Side-chain preferences of a minibinder against nucleoid-associated protein FW774_01760

The target is nucleoid-associated protein FW774_01760, modelled with this sequence: MFDKLFEAQQKAEEIKKRLDTISVSGEAEGGRIRVSATANKHIESISIDTELIRVENKEELEELIAVAVNKALEQAEKISQAEMQAATRDMLGGFGNMFGQ

The starting design is a 79-residue minibinder: SERAAAARILLRLSNDEARAVVELAVAAMFFSPEDERDFISSLEARARARRGRPDGRGAERVVRLAKRLLREQRERLAQ

Predicted starting complex, target first:
Amino acid sequence: MFDKLFEAQQKAEEIKKRLDTISVSGEAEGGRIRVSATANKHIESISIDTELIRVENKEELEELIAVAVNKALEQAEKISQAEMQAATRDMLGGFGNMFGQ
Amino acid sequence: SERAAAARILLRLSNDEARAVVELAVAAMFFSPEDERDFISSLEARARARRGRPDGRGAERVVRLAKRLLREQRERLAQ
């Protein structure tokens, strides 16, 4: 058990480091609002077309930013799941399903 | 002991780290009944240590996740 937990912890650290280097994006309003995040769901930046920055647009901007953020987070989740699947295959050692312990 | 060493690893993990370790360990490992009990017991001890803290509810969710994933794996293998 200890050896397998240690291996799982090492793989989890490797996944975290890899996900920290991967950027994803979400867009709204035809790309005029763009959010960049890491695959670990850390928001890196928010870009808003200056033509949208007006007092009368406040509520709309807030809603569109939330849309763009959620799209970025959805992409981050997909990448995280793919990395977890790849790590699982690596831990099985490529020998197919094995009974152990 | 090896069991005590494993429990110490789990105790120091954040909830995010513990969740990832649980997912990887269950997916990649077939547990003996003994190891499964020890794994769950260690996660329960981790959750007890966090009771009443801001991360306590998250720690309980990690225990539930582990139990669910182990149950689902057994069901898949039975098919």

All structures and binding effects described here are predicted by computation, and none has been measured.

The first design carries Ala20Met in the binder's second helix, where alanine only grazes target Ala12 and Met84. The modelled interaction gets much stronger, and this design becomes the running best. Methionine packs against target Ala12, Ile15 and Met84, probably filling a hydrophobic space that a methyl group leaves open. Elsewhere, binder Glu17 gains a salt bridge to target Lys16 and binder Phe31 meets target Met1, while binder Ala6 and Ala27 lose some packing.

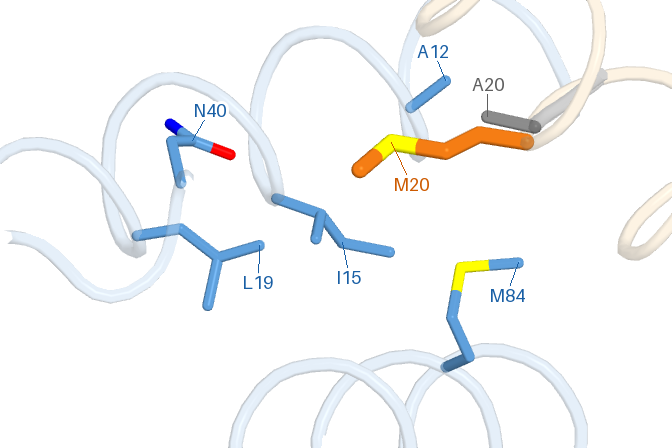
Ala20Met near target Ala12, Ile15 and Met84, with the old side chain in gray, the new one in orange and target residues in blue. Here and below, any dashes link polar atoms that lie close in one sampled model; some don't hold up in repeat predictions, and the text doesn't count them.

Ile9Met alters a residue of the binder's first helix that rests on target Phe2 and Gln9. The design is predicted to bind far worse, and isoleucine stays. No reliable complex emerges, so there are no new contacts to explain the loss.

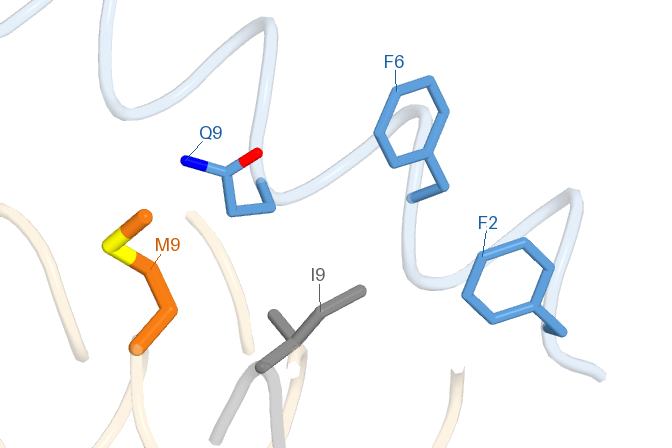
Ile9Met laid onto the earlier design's pose, beside target Phe2, Phe6 and Gln9.

Leu24Phe+Ala27Ile enlarges two side chains of the second helix. Leu24 sits among target Ala8, Lys11, Ala12, Met84, Ala87 and Met91, while Ala27 just reaches target Thr88 and Leu92. The modelled interface deteriorates sharply, and the pair is dropped. The binder's placement becomes uncertain, possibly through crowding, although neither mutation can be blamed individually.

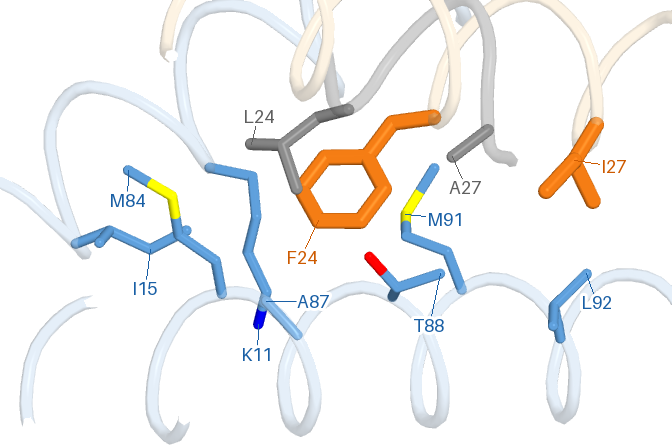
Leu24Phe+Ala27Ile with target residues including Lys11, Met84, Thr88 and Met91.

In the third helix, Phe39Trp replaces a ring that lightly brushes target Met1 and Leu5. This is expected to hurt badly, and phenylalanine is retained. The model finds no convincing binding mode, which suggests that the larger indole is hard to accommodate.

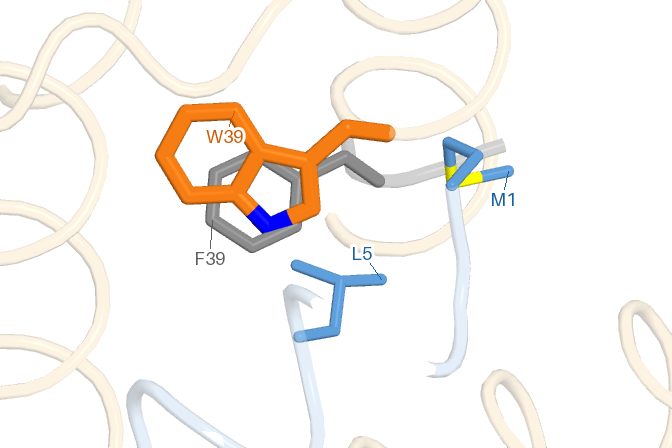
Phe39Trp beside target Met1 and Leu5.

Leu24Lys changes only the leucine lodged between the target's Ala8 to Ala12 and Met84 to Met91 stretches. It is predicted to be very harmful and is not kept. No dependable complex results, plausibly because a charged amine is costly to bury among alanines and methionines, especially near target Lys11.

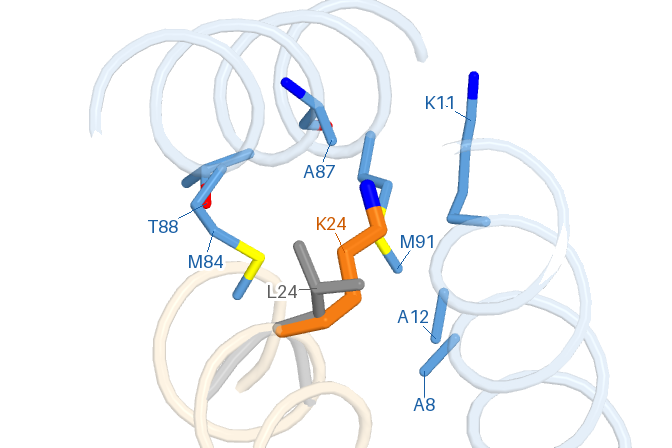
Leu24Lys laid onto the earlier design's pose, among target Ala8, Lys11, Met84 and Met91.

Glu17Thr removes the second-helix glutamate that lies against target Lys16 and forms a salt bridge with it. The modelled interface improves, and Thr17 joins Met20 in the running best. Threonine hydrogen-bonds to the same lysine, which now also touches binder Met20, and binder Ala27 regains target Thr88. Binder Glu2 no longer lies close to the like charge of target Asp3. The shorter side chain may let the helix settle more snugly, outweighing the lost ion pair.

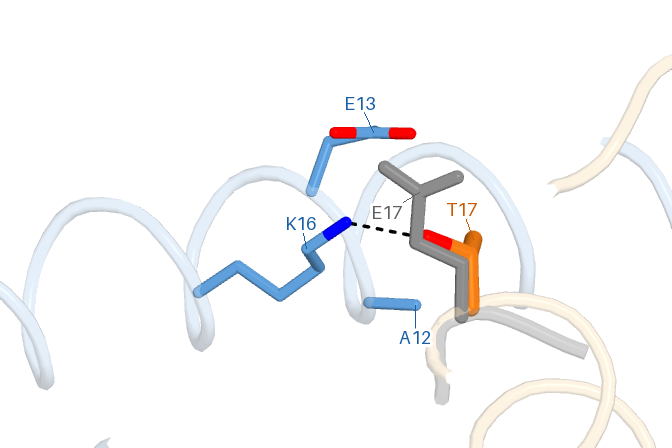
Glu17Thr with target Ala12, Glu13 and Lys16.

Met20Val shortens the side chain that now spans target Ala12, Ile15, Lys16 and Met84. The modelled interaction gets much weaker, so methionine remains. Valine reaches only Ala12 and Met84, and the hydrogen bond from binder Thr17 disappears. Like the original alanine, it seems too short to cover this patch.

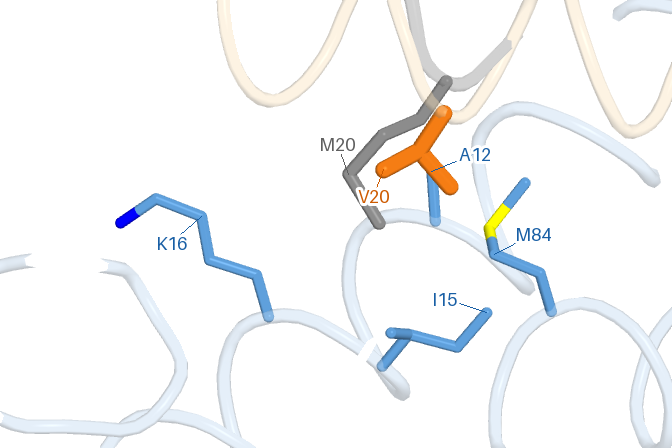
Met20Val facing target Ala12, Ile15, Lys16 and Met84.

Phe39Val puts a small branched residue where the ring makes only marginal contact with target Leu5. The design is predicted to bind far worse and is set aside. Its docking is uncertain. Since both larger and smaller replacements fare poorly, phenylalanine may support the binder's own packing, a role its sparse target contacts would not reveal.

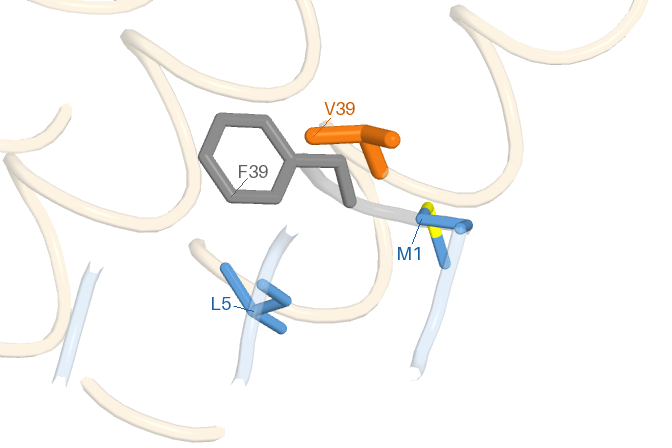
Phe39Val laid onto the earlier design's pose, near target Met1 and Leu5.

Glu23Asp trims one methylene from a second-helix residue that leans on target Met84. The mutation is expected to hurt severely, and glutamate stays. The complex has no well-defined arrangement. With the charge unchanged, shorter reach or aspartate's lower helix propensity is a likelier cause.

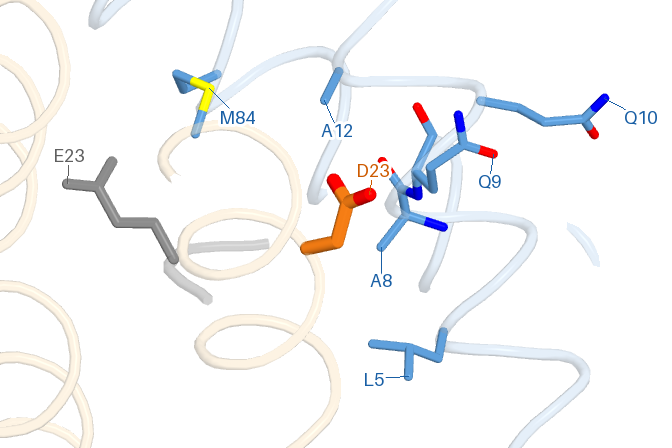
Glu23Asp laid onto the earlier design's pose, with target residues including Ala12 and Met84.

Near the binder's amino terminus, Glu2Met replaces a glutamate that touches target Phe2. The change is predicted to be harmless but brings no gain, and the running best stands. Methionine touches the same ring, so this contact apparently does not depend on charge.

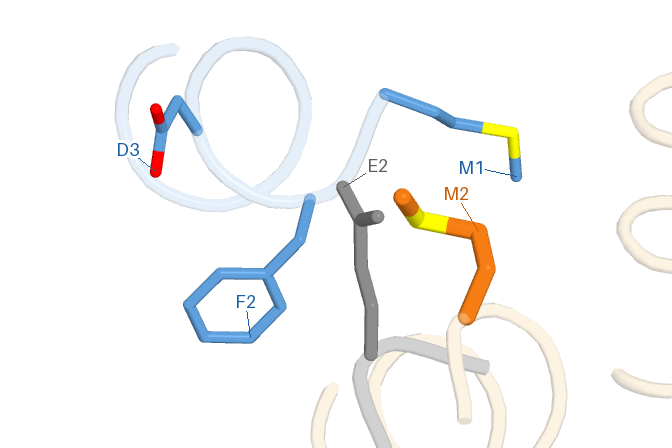
Glu2Met beside target Met1, Phe2 and Asp3.

Ile9Phe+Thr17Asn changes both the isoleucine lying against target Phe2, Phe6 and Gln9 and the threonine bonded to target Lys16. The modelled interface deteriorates greatly, and neither mutation is adopted. Phe9 keeps only target Gln9, while Asn17 skims target Glu13 and Lys16 without the hydrogen bond. Binder Met20 also loses that lysine, although binder Ala6 gains target Phe2. Either mutation, or both, could account for the decline.

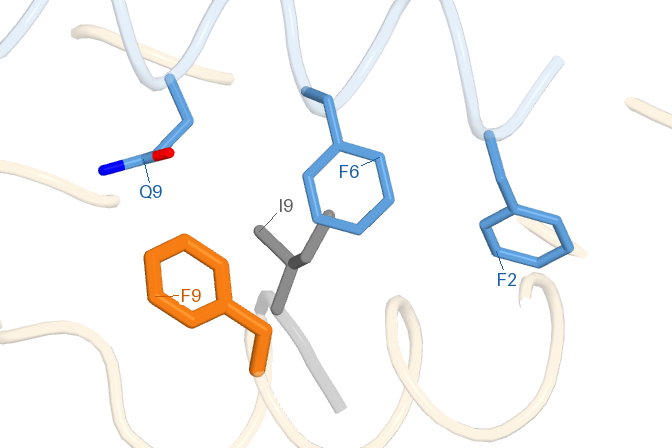
The Ile9Phe mutation of the pair, with target Phe2, Phe6 and Gln9.

Glu2Ser places a small polar residue where glutamate meets target Phe2. The modelled interaction is essentially unchanged, and Glu2 is kept. Serine hardly reaches the ring, implying that this contact contributes little.

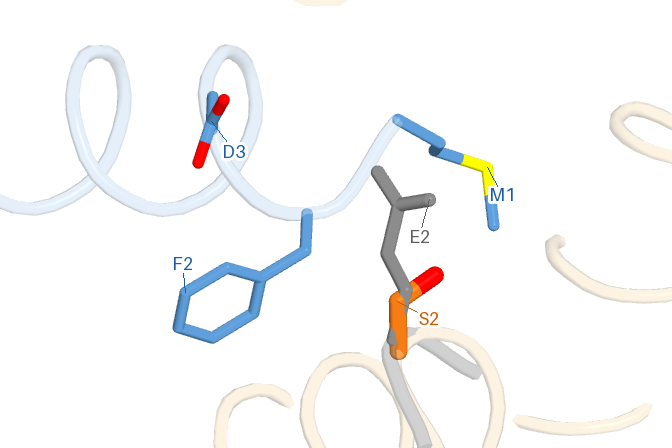
Glu2Ser beside target Met1, Phe2 and Asp3.

Phe31Tyr adds a hydroxyl to a binder loop residue that packs against target Met1. It is predicted to be very harmful and is discarded. The binder can no longer be placed reliably. The hydroxyl might be buried without a partner, but no contacts are available to confirm this.

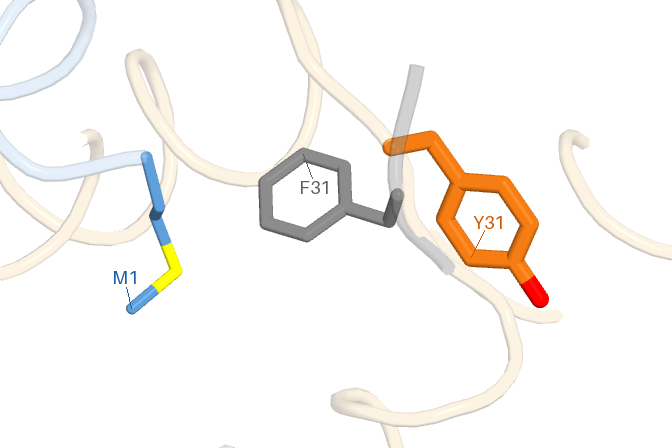
Phe31Tyr laid onto the earlier design's pose, next to target Met1.

Met20Glu introduces a charge where methionine covers target Ala12, Ile15, Lys16 and Met84. The design is predicted to bind much worse, and Met20 again stays. Glutamate only grazes Ala12 and Met84. Binder Thr17 loses its hydrogen bond and binder Ala27 and Met29 lose packing, although binder Asp38 gains target Met1. Despite the nearby lysine, the site appears to need hydrophobicity as well as length.

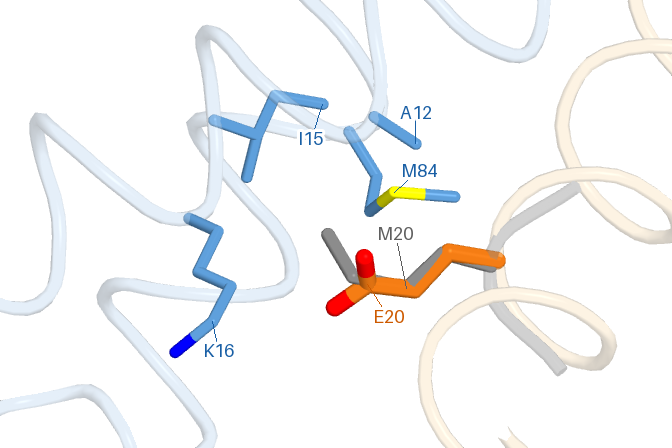
Met20Glu facing target Ala12, Ile15, Lys16 and Met84.

Ile9Met+Ser42Leu replaces the isoleucine on target Phe2, Phe6 and Gln9 together with a third-helix serine that has no consistent target contact. The modelled interaction gets stronger, and both mutations enter the running best. Met9 lies against target Leu5, Phe6 and Gln9, and Leu42 just brushes target Phe2. Binder Arg3 and Ala6 gain that phenylalanine, binder Ala5 shifts from it to target Phe6, and binder Ala28 loses target Leu92. Because Ile9Met alone is predicted to be very harmful in the earlier background, its effect seems to depend on context. Leu42 may help the first helix repack, but Thr17 is also new since that design, and Ser42Leu is not tested alone.

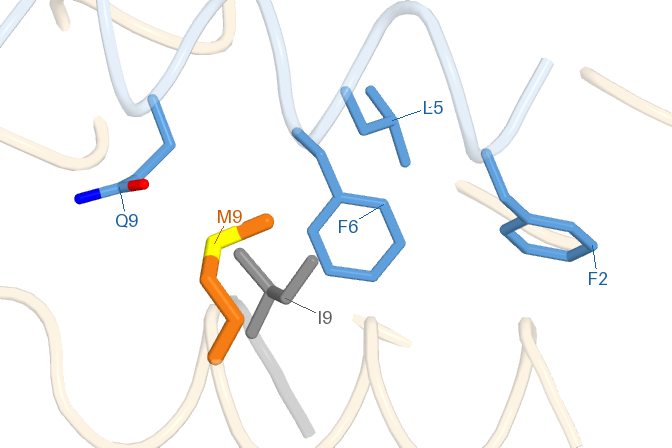
The Ile9Met mutation of the pair, with target Phe2, Leu5, Phe6 and Gln9.

Met29Gln makes a binder loop residue polar where it contacts target Met1 and Lys4. The design is predicted to bind about equally well and is not carried forward. Glutamine stays against Lys4 and hydrogen-bonds to the backbone of Met1, perhaps offsetting the lost packing.

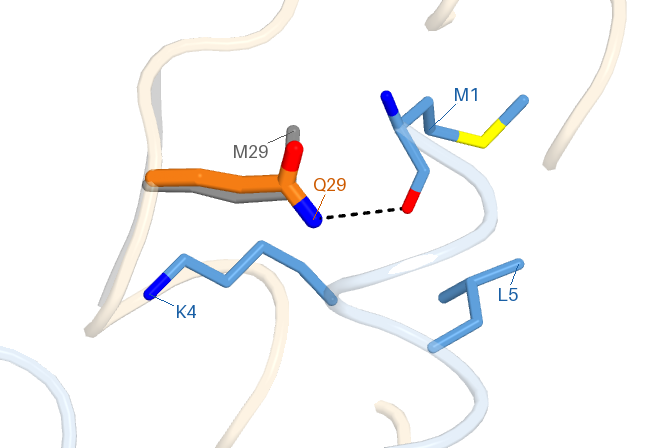
Met29Gln with target Met1, Lys4 and Leu5.

Glu2Gln neutralizes the glutamate resting on target Phe2. The modelled interface is about as good as before, and the running best is unchanged. Glutamine keeps that contact and adds a hydrogen bond to target Asp3, which may be too exposed to water to count for much.

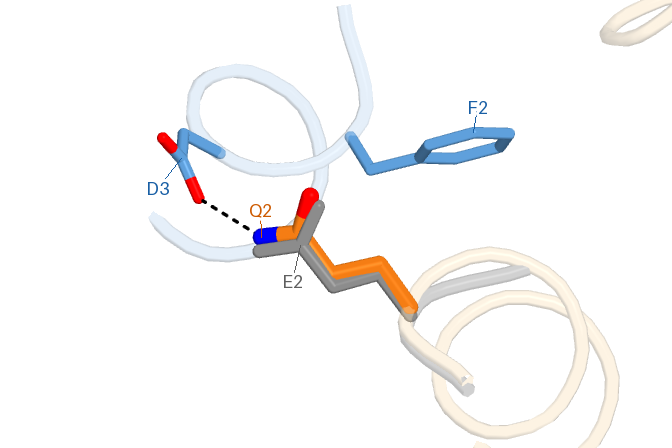
Glu2Gln beside target Phe2 and Asp3.

Val21Ala+Met29Arg shrinks a second-helix valine that sits on target Ala8 and Gln9 and puts a positive charge at the loop position touching target Met1 and Lys4. The modelled interaction gets far weaker, and the pair is rejected. Ala21 makes only glancing contacts, Arg29 has no stable partner on the target, and binder Thr17 loses its hydrogen bond. New packing by binder Ala6, Thr17 and Phe30 does not compensate. A gap at position 21 and repulsion between Arg29 and target Lys4 are both plausible, but their effects cannot be separated.

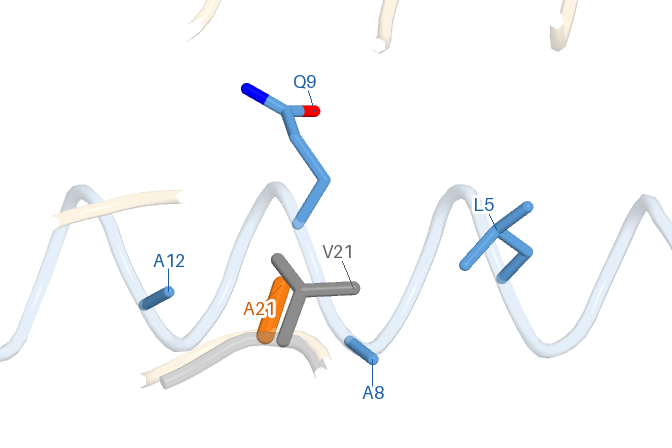
The Val21Ala mutation of the pair, with target Leu5, Ala8, Gln9 and Ala12.

The best design overall carries Ile9Met+Glu17Thr+Ala20Met+Ser42Leu, has a confidently modelled interface and is predicted to bind far better than the start: SERAAAARMLLRLSNDTARMVVELAVAAMFFSPEDERDFISLLEARARARRGRPDGRGAERVVRLAKRLLREQRERLAQ

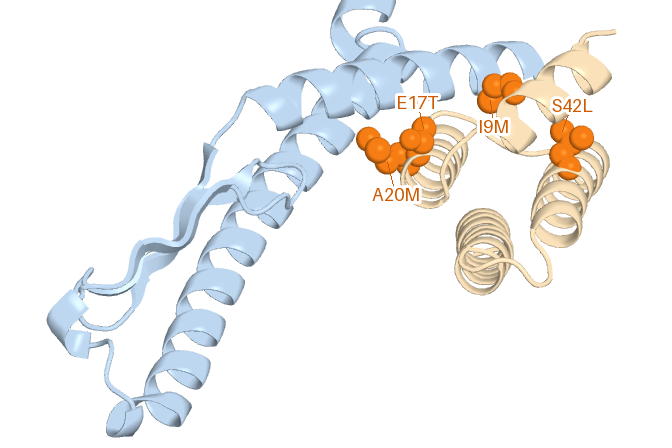
The whole final complex, with the target in pale blue, the binder in pale orange and side chains that differ from the start as orange spheres.

Against this target, the predictions favor a binder whose second helix lays closely fitted hydrophobic side chains across target Ala8, Ala12, Ile15, Met84 and Met91. Binder position 20 does best with long, nonpolar methionine and position 24 with leucine, and the charged replacement tried at each is strongly disfavored. Around them, the models prefer Thr17 hydrogen-bonded to target Lys16 and the full length of Glu23 against target Met84. Val21 and Ala27 are best retained, although the evidence for both comes only from paired mutations.

Toward the target's amino terminus, the predictions favor binder Met9 in the company of Leu42 and Thr17, and phenylalanine at binder positions 31 and 39, where even closely related aromatics are expected to hurt. Binder position 2 tolerates varied side chains and position 29 accepts glutamine, but an extra hydrogen bond at either brings no predicted benefit. The changes to avoid are those that put charge into the hydrophobic center, shorten the side chains reaching target Met84, or alter those two phenylalanines.